User: This site on the target is a mixed chemical problem: greasy, aromatic and proline-rich surface lies right beside several positively charged arginines. A binder has to cover the first without leaving the second unsatisfied. The target is nucleoredoxin 2 from Octopus vulgaris, and the starting binder is a 64-residue miniprotein.

Target sequence: MSNSQYKNYLSLARINAFHFEKFRRQSVMADIFRGHSVFRGESKVDVDSALKNKIVGIYFSASWCPPCRQFTLRLKEIYEELEGDEFEVVFLPFDHSKEDAMTYYKCNQGNWLYMEYGESLIDDLRKKFDVAGIPKLIILNKKSEVITKNGREDLQEHEAAVLKKWKENKEMKQIKGK

Starting binder sequence: MLKEFLEYLQLYDDFAMSIMPEGWYYNLDEDEIVFPKDVSEEDKEKVKEMDKEHKRLLREVAEQ

Modelled complex:
Amino acid sequence: MSNSQYKNYLSLARINAFHFEKFRRQSVMADIFRGHSVFRGESKVDVDSALKNKIVGIYFSASWCPPCRQFTLRLKEIYEELEGDEFEVVFLPFDHSKEDAMTYYKCNQGNWLYMEYGESLIDDLRKKFDVAGIPKLIILNKKSEVITKNGREDLQEHEAAVLKKWKENKEMKQIKGK
Amino acid sequence: MLKEFLEYLQLYDDFAMSIMPEGWYYNLDEDEIVFPKDVSEEDKEKVKEMDKEHKRLLREVAEQ
């Protein structure tokens, strides 16, 4: 292979890698969090990499909310039992301050993902999923389609077996009684 | 203050767990507790009183 042919190959490889990476970054899951930062612990994460090929729980919660505190303990137990087995949680805080949200995350939650307190996307997602109250756990499949808005109830009923139920990828009707 | 708040929080959470371990939530728009169908009016009143006191104690802690 001549130097000229080798350089042309590398240029095509870079163009293909750029287009593949760009396409991957435009997945439906990345669109949900587009333009917003998501964290694990103290580190900002690449949302596409963190959520790729996972069932995702969008968790609307606050530390001042007693049913949220009850459910958070249970969610943490199940999350840790699953040990990152294709399930990830993104905490969307409704606490009254950044300090309260971070204390709640650090002291009571699993080592899952969160959005910072006050991010505008939090209220946008509340409206998108028609979340009237908390705690609320919206379950998305790997294509970011809603499996259920009743993830809290599913988790309480099925415990660690709940992931198998959600992986069956059965769509729920969008209109449900609460 | 913090100790009193945390002790009250535990009493509140324990009572709520005993009467409605699931099915209750907080309505964000109306700023109110939503109860399951089977909770008695007496128990609803007790929960609302505990919620009011819990919020009062939280405000005192925040002011310290």

How does the starting binder meet that surface?

Reply: Everything here, poses and binding outcomes alike, is computed from modeled complexes of the two proteins, not measured. In the starting model, binder Trp24, in a loop, covers target Pro66, Pro67 and Gln70, hydrogen-bonds to Gln70, and makes a backbone hydrogen bond to Arg152. Binder Tyr26 lies against target Trp64, and its backbone pairs with that of Ile134. Binder Leu28 fills a pocket of Trp64, Phe94, Arg126 and Ile134. Two binder acids answer arginines: Asp13 pairs with Arg69, and Asp29 with Arg126.

User: Start with that pocket. What does L28F do, putting a larger aromatic ring in the loop?

Reply: It is computed to be neutral, so the parent stays as it is. Phe28 still touches Phe94, Arg126 and Ile134 and keeps its backbone hydrogen bond to Ala132, but it gives up Trp64. The binder also shifts, and Asp13 loses its salt bridge with Arg69. The likely reading is that one hydrophobic side chain substitutes tolerably for another here.

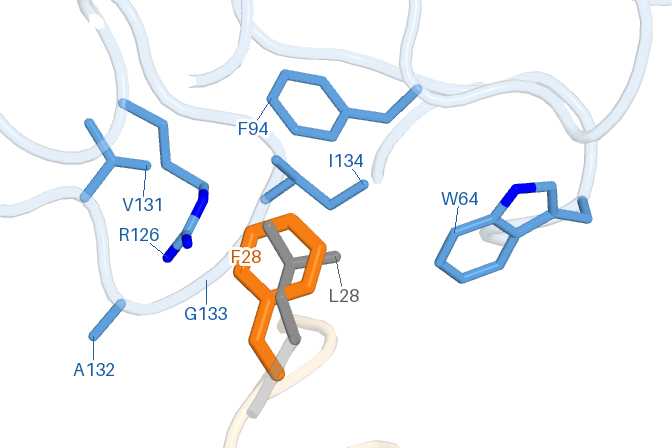
Close-up of L28F, with the old side chain in gray, the new one in orange and target residues including Trp64, Phe94, Arg126 and Ile134 in blue. Only one of the repeated predictions is pictured each time, with dashes for its possible hydrogen bonds; the text goes by what most predictions agree on, which may be fewer bonds.

User: Now the salt bridge on the first helix. What of D13N, made together with L58Q on the second helix?

Reply: This pair also comes out computed as neutral, and the parent is kept. Asn13 has no charge, so the salt bridge with target Arg69 goes, leaving only a glancing contact with Arg69 and Pro66. Leu58 has no steady target contact, and Gln58 just grazes Trp64 and Asp100. The charge on Asp13 may therefore matter little, though the second replacement could be masking a cost.

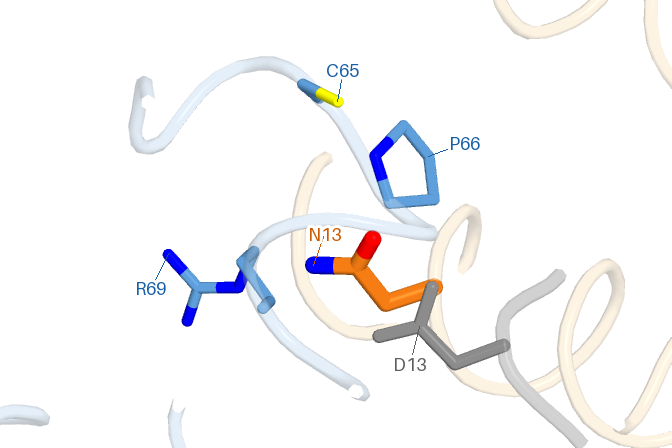
Close-up of D13N, with target Cys65, Pro66 and Arg69 drawn.

User: And D13F, alone, at the same position?

Reply: D13F is computed to be unfavorable, and the parent stands. Asp13 pairs with target Arg69, whereas with Phe13 the model settles on no trustworthy placement, so there are no new contacts to read. Since Asn is tolerated here, at least alongside L58Q, lost charge alone is a poor explanation; the bulk and greasiness of Phe are likelier culprits.

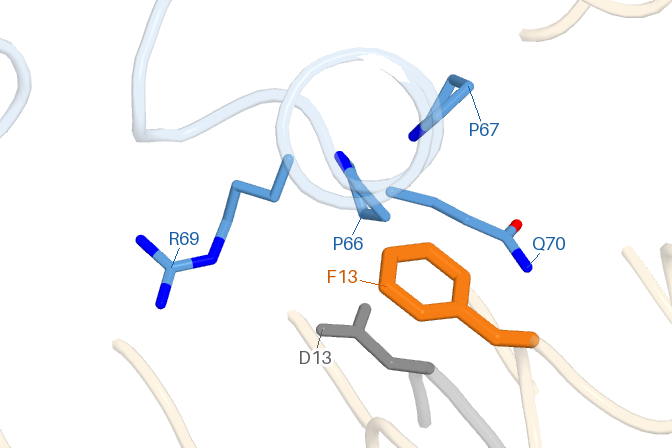
Close-up of D13F, with target Pro66, Pro67, Arg69 and Gln70 drawn.

User: Consider three replacements at once: M17P near the end of helix 1, P21G in the loop after it, and K55F on helix 2.

Reply: Together they are computed to be favorable, and this variant becomes the parent. Pro17 keeps Met17's contact with target Gln70. Gly21 gains a backbone hydrogen bond to Gln70, where Pro21 only grazes it. Lys55 touches nothing steadily, while Phe55 lies on Trp64. Nearby, binder Glu22 gains a backbone hydrogen bond to Arg152. An aromatic ring plausibly suits Trp64 better than a charged lysine does, but the three changes arrive together, so none can claim the credit.

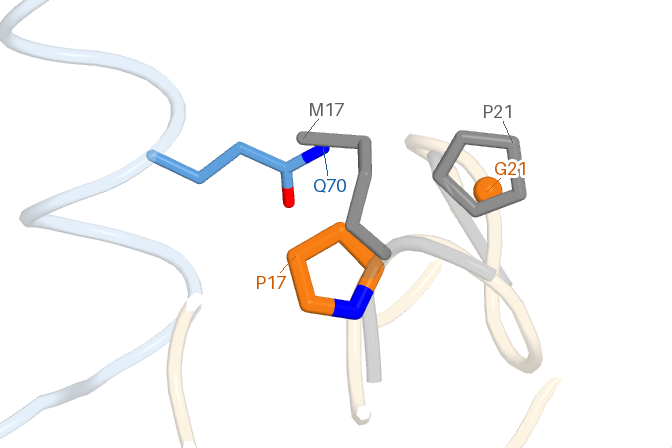
Close-up of M17P and P21G, with target Gln70 drawn.

User: On this new parent, what happens with L9P in helix 1 and W24H in the loop?

Reply: The pair is computed to be strongly unfavorable, so the parent is unchanged. Leu9 has no steady target contact, but Trp24 covers Pro66 and Pro67 and hydrogen-bonds to Gln70. With both replaced, the model finds no reliable pose. His24 offers a smaller, more polar ring to a proline surface, and Pro9 could disturb the helix; the result can't separate the two.

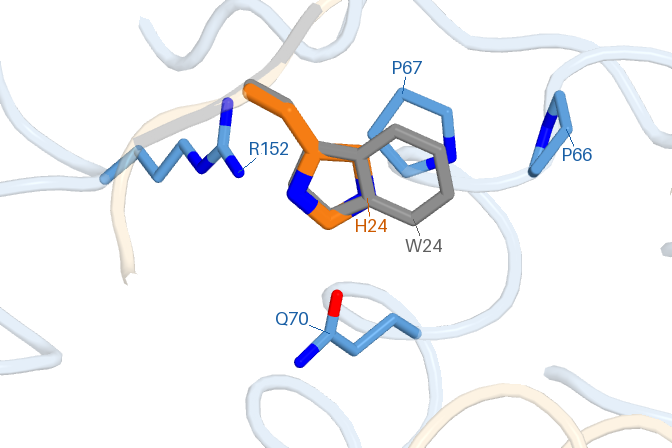
Close-up of W24H, with target Pro66, Pro67, Gln70 and Arg152 drawn.

User: Back to the pocket: L28K, with D51G on helix 2?

Reply: Strongly unfavorable, by computation, and the parent remains. Leu28 sits against target Phe94, Arg126, Ala132 and Ile134; Asp51 merely brushes Pro66. The variant has no dependable placement. A positively charged lysine is probably a poor match for a hydrophobic pocket that also holds Arg126, although D51G may contribute.

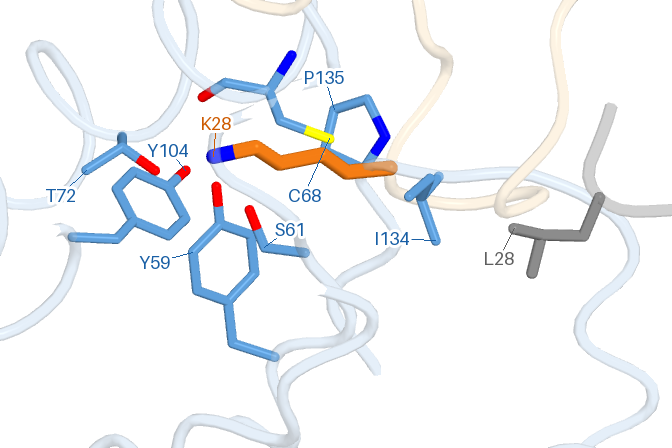
Close-up of L28K, the variant laid onto the parent's pose, with target residues including Cys68, Tyr104 and Ile134 drawn.

User: What about D29E, one carbon longer in the same loop, combined with D38S in a loop away from the target?

Reply: The combination is computed to be favorable and becomes the parent. Oddly, Asp29 has a salt bridge with target Arg126, while Glu29 only grazes Ala132. Position 38 has no steady target contact before or after. The gains are on helix 1: Tyr8 now touches Arg69, Leu9 touches Leu73, and Tyr12 hydrogen-bonds to Arg69. Neither replacement's own contacts explain the improvement, and the two are not separated.

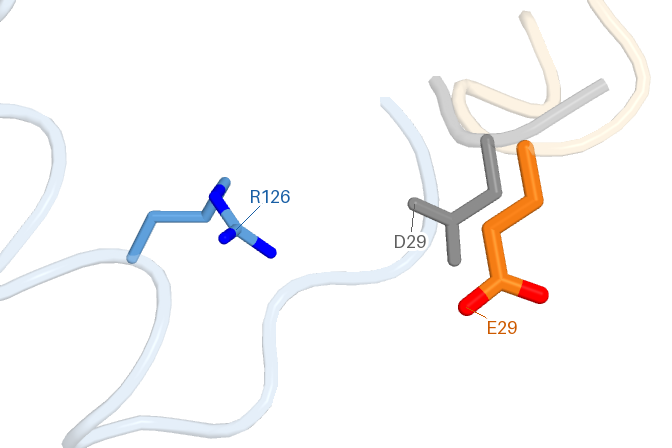
Close-up of D29E, with target Arg126 drawn.

User: Next, three positions that all touch the target: Y12L, Y26W and L28S.

Reply: This variant is computed to be strongly unfavorable, and the parent holds. Tyr12 touches target Pro66, Arg69 and Gln70; Tyr26 covers Trp64; Leu28 fills the pocket by Phe94 and Ile134. After the changes no pose can be trusted. Small, polar Ser28 would be expected to leave that pocket underfilled, but any of the three could be to blame.

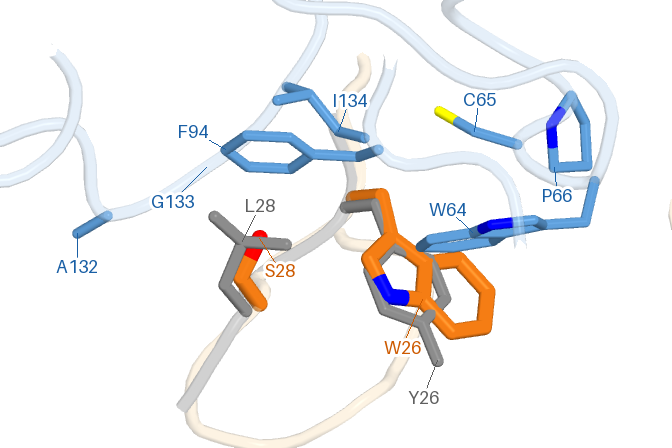
Close-up of Y26W and L28S, with target residues including Trp64, Phe94, Ala132 and Ile134 drawn.

User: A gentler pair on helix 1, then: L9M and Y12F?

Reply: Gentle or not, it is computed to be strongly unfavorable; the parent stays. Met9 keeps Leu9's contact with target Leu73. Phe12 lacks tyrosine's hydroxyl, and the hydrogen bond to Arg69 disappears, leaving a faint touch on Pro66. Tyr8 and Pro17 lose contacts too, though binder His54 gains a hydrogen bond to Arg69. Losing the polar group beside an arginine is a plausible cause, not an isolated one.

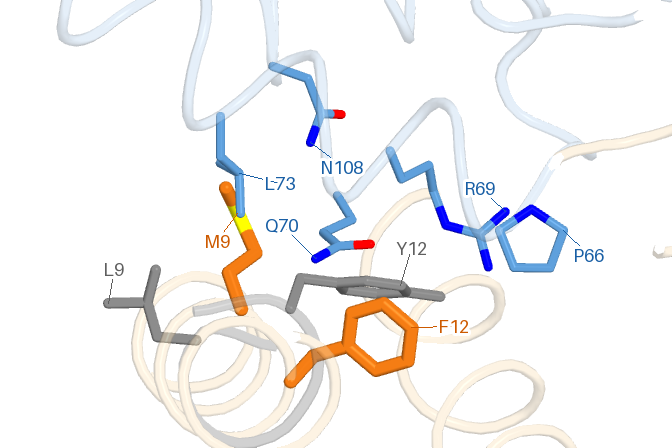
Close-up of Y12F and L9M, with target residues including Pro66, Arg69, Gln70 and Leu73 drawn.

User: How do A16S, W24P and Y26V fare together?

Reply: They are computed to be strongly unfavorable, so nothing is carried forward. Ala16 only skims target Gln70. Trp24 and Tyr26, by contrast, cover Pro66, Pro67 and Trp64 in the parent, and no confident placement survives their replacement. Removing two aromatic rings from an aromatic and proline surface is the probable reason, with the share of each unknown.

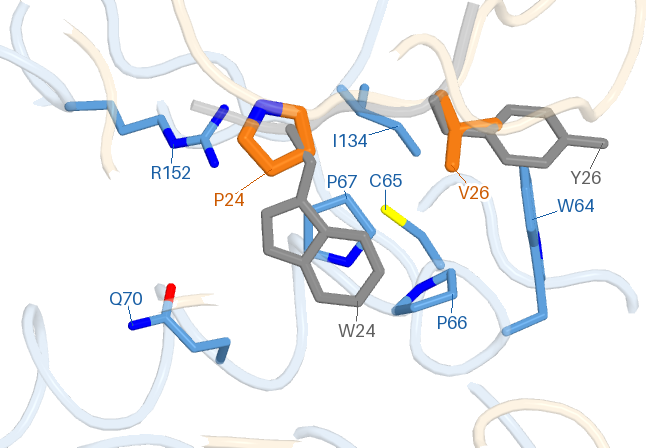
Close-up of Y26V and W24P, with target residues including Trp64, Pro66, Pro67 and Arg152 drawn.

User: Return to helix 2 with a single replacement, F55W.

Reply: F55W is computed to be favorable, and it becomes the parent. Phe55 rests on target Trp64 and Arg69; Trp55 reaches Ser63, Arg69, Thr103 and Tyr104. Binder His54 now hydrogen-bonds to Arg69, and Arg59 touches Thr103. Some helix 1 contacts from Tyr8, Leu9 and Tyr12 fade. The larger aromatic surface of Trp probably pays for that, and here the change stands alone.

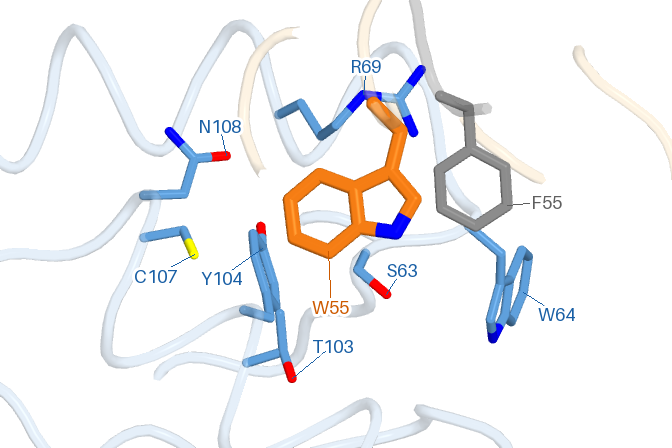
Close-up of F55W, with target residues including Ser63, Arg69, Thr103 and Tyr104 drawn.

User: What does M20L do at the end of helix 1?

Reply: It is computed to be strongly unfavorable, and the parent remains. Met20 only skims target Gln70, and Leu20 has no steady contact. The visible losses are next door: Gly21's backbone hydrogen bond to Gln70 and Glu22's to Arg152. Both side chains are hydrophobic and similar in size, so the contacts show what is lost but not why.

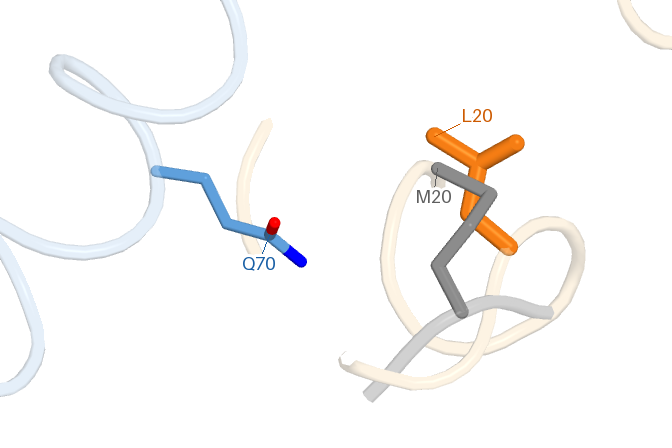
Close-up of M20L, with target Gln70 drawn.

User: Does the L9M and Y12F pair behave differently on this parent, with K48R added on helix 2?

Reply: No, the trio is computed to be strongly unfavorable, and the parent is retained. Met9 gains a contact with target Arg69, Phe12 touches Pro66, and Asp13 regains its salt bridge with Arg69. Position 48 has no steady contact either way. Against those gains, binder Glu22 loses its salt bridge with Arg152. Losing that charge pairing may be part of the cost.

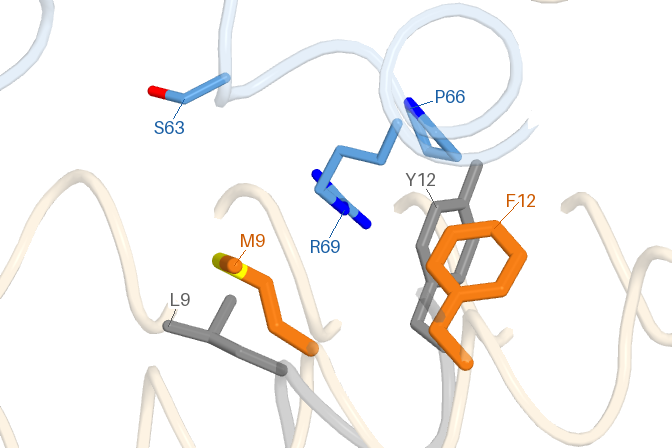
Close-up of Y12F and L9M, the parent laid onto the variant's pose, with target Ser63, Pro66 and Arg69 drawn.

User: Then two residues that don't touch the target: F5L on helix 1 and V47A on helix 2.

Reply: Even so, the pair is computed to be strongly unfavorable; the parent stands. Neither position has a steady target contact before or after, yet Trp24 loses target Gln70 and His54 loses Arg69. Arg59 does gain a salt bridge with Asp100. Both replacements shrink a hydrophobic side chain, which may weaken the binder's own packing.

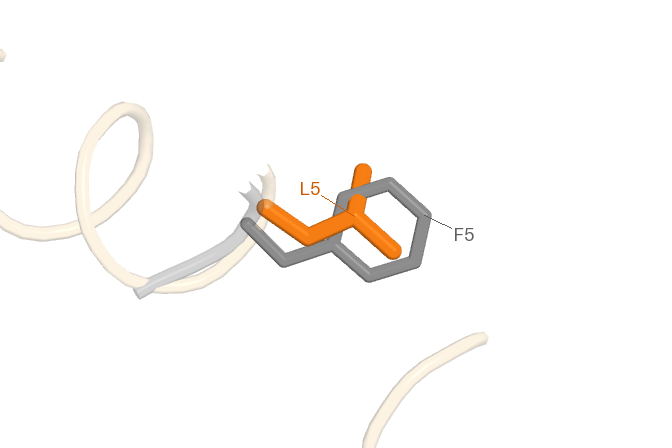
Close-up of F5L, with no target residue near enough to draw.

User: And L9M with E45A, on helices 1 and 2?

Reply: That is computed to be unfavorable, if less severely, and the parent is kept. Neither position touches the target steadily in either design. Tyr12 even gains a hydrogen bond to target Arg69 and contact with Gln70. The contacts don't account for this outcome.

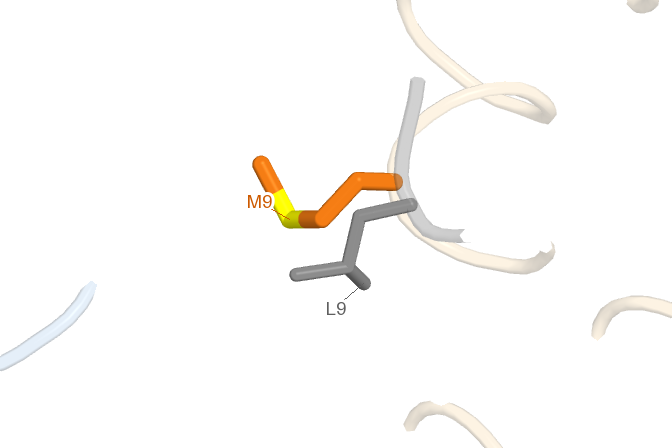
Close-up of L9M, with no target residue near enough to draw.

User: What about Y12F by itself?

Reply: Alone, it is computed to be strongly unfavorable, and the parent stays. Tyr12 only grazes target Pro66 in this parent, and Phe12 has no steady contact. Glu22 again loses its salt bridge with Arg152. The sole chemical difference is the hydroxyl, so that group seems to matter, but the contacts don't show how.

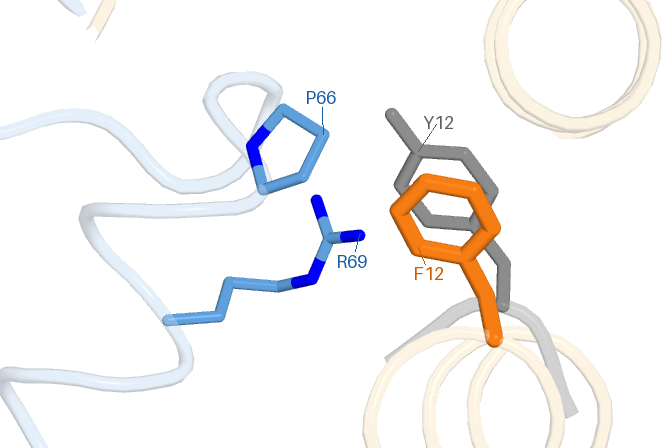
Close-up of Y12F, the parent laid onto the variant's pose, with target Pro66 and Arg69 drawn.

User: Which design stands at the end?

Reply: The F55W variant is the overall best, computed to be far more favorable than the start. It carries M17P, P21G, D29E, D38S and, at position 55, Trp in place of the original Lys.

Final binder sequence: MLKEFLEYLQLYDDFAPSIMGEGWYYNLEEDEIVFPKSVSEEDKEKVKEMDKEHWRLLREVAEQ

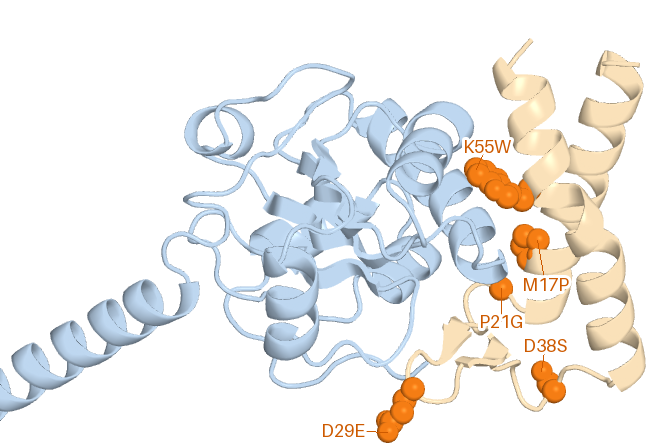
The whole final complex, with the target in pale blue, the binder in pale orange and the side chains that differ from the start as orange spheres.

User: So what does this target want from a binder?

Reply: The predictions favor broad aromatic cover with polar partners for the arginines. Trp55 on helix 2 has the clearest support: the step from Phe to Trp is tested alone. Trp24 and Tyr26 cover target Pro66, Pro67 and Trp64, and every variant replacing them is computed to be strongly unfavorable, though always with other changes. Position 28 wants a hydrophobic side chain for the pocket by Phe94 and Ile134: Leu or Phe serves, while Lys and Ser appear only in failing combinations.

For the arginines, the final model has Glu22 pairing with Arg152, and Asp51 and His54 meeting Arg69. Glu22 itself is never replaced, so its importance is inferred. Tyr12 is best kept, since Phe is predicted to cost heavily even alone. Position 13 is better without a bulky Phe. Gly21 and Pro17 belong to a favorable set, but their separate value is unknown.

Finally, avoid treating residues with little or no target contact as free to change: M20L, and F5L with V47A, are both computed to be strongly unfavorable.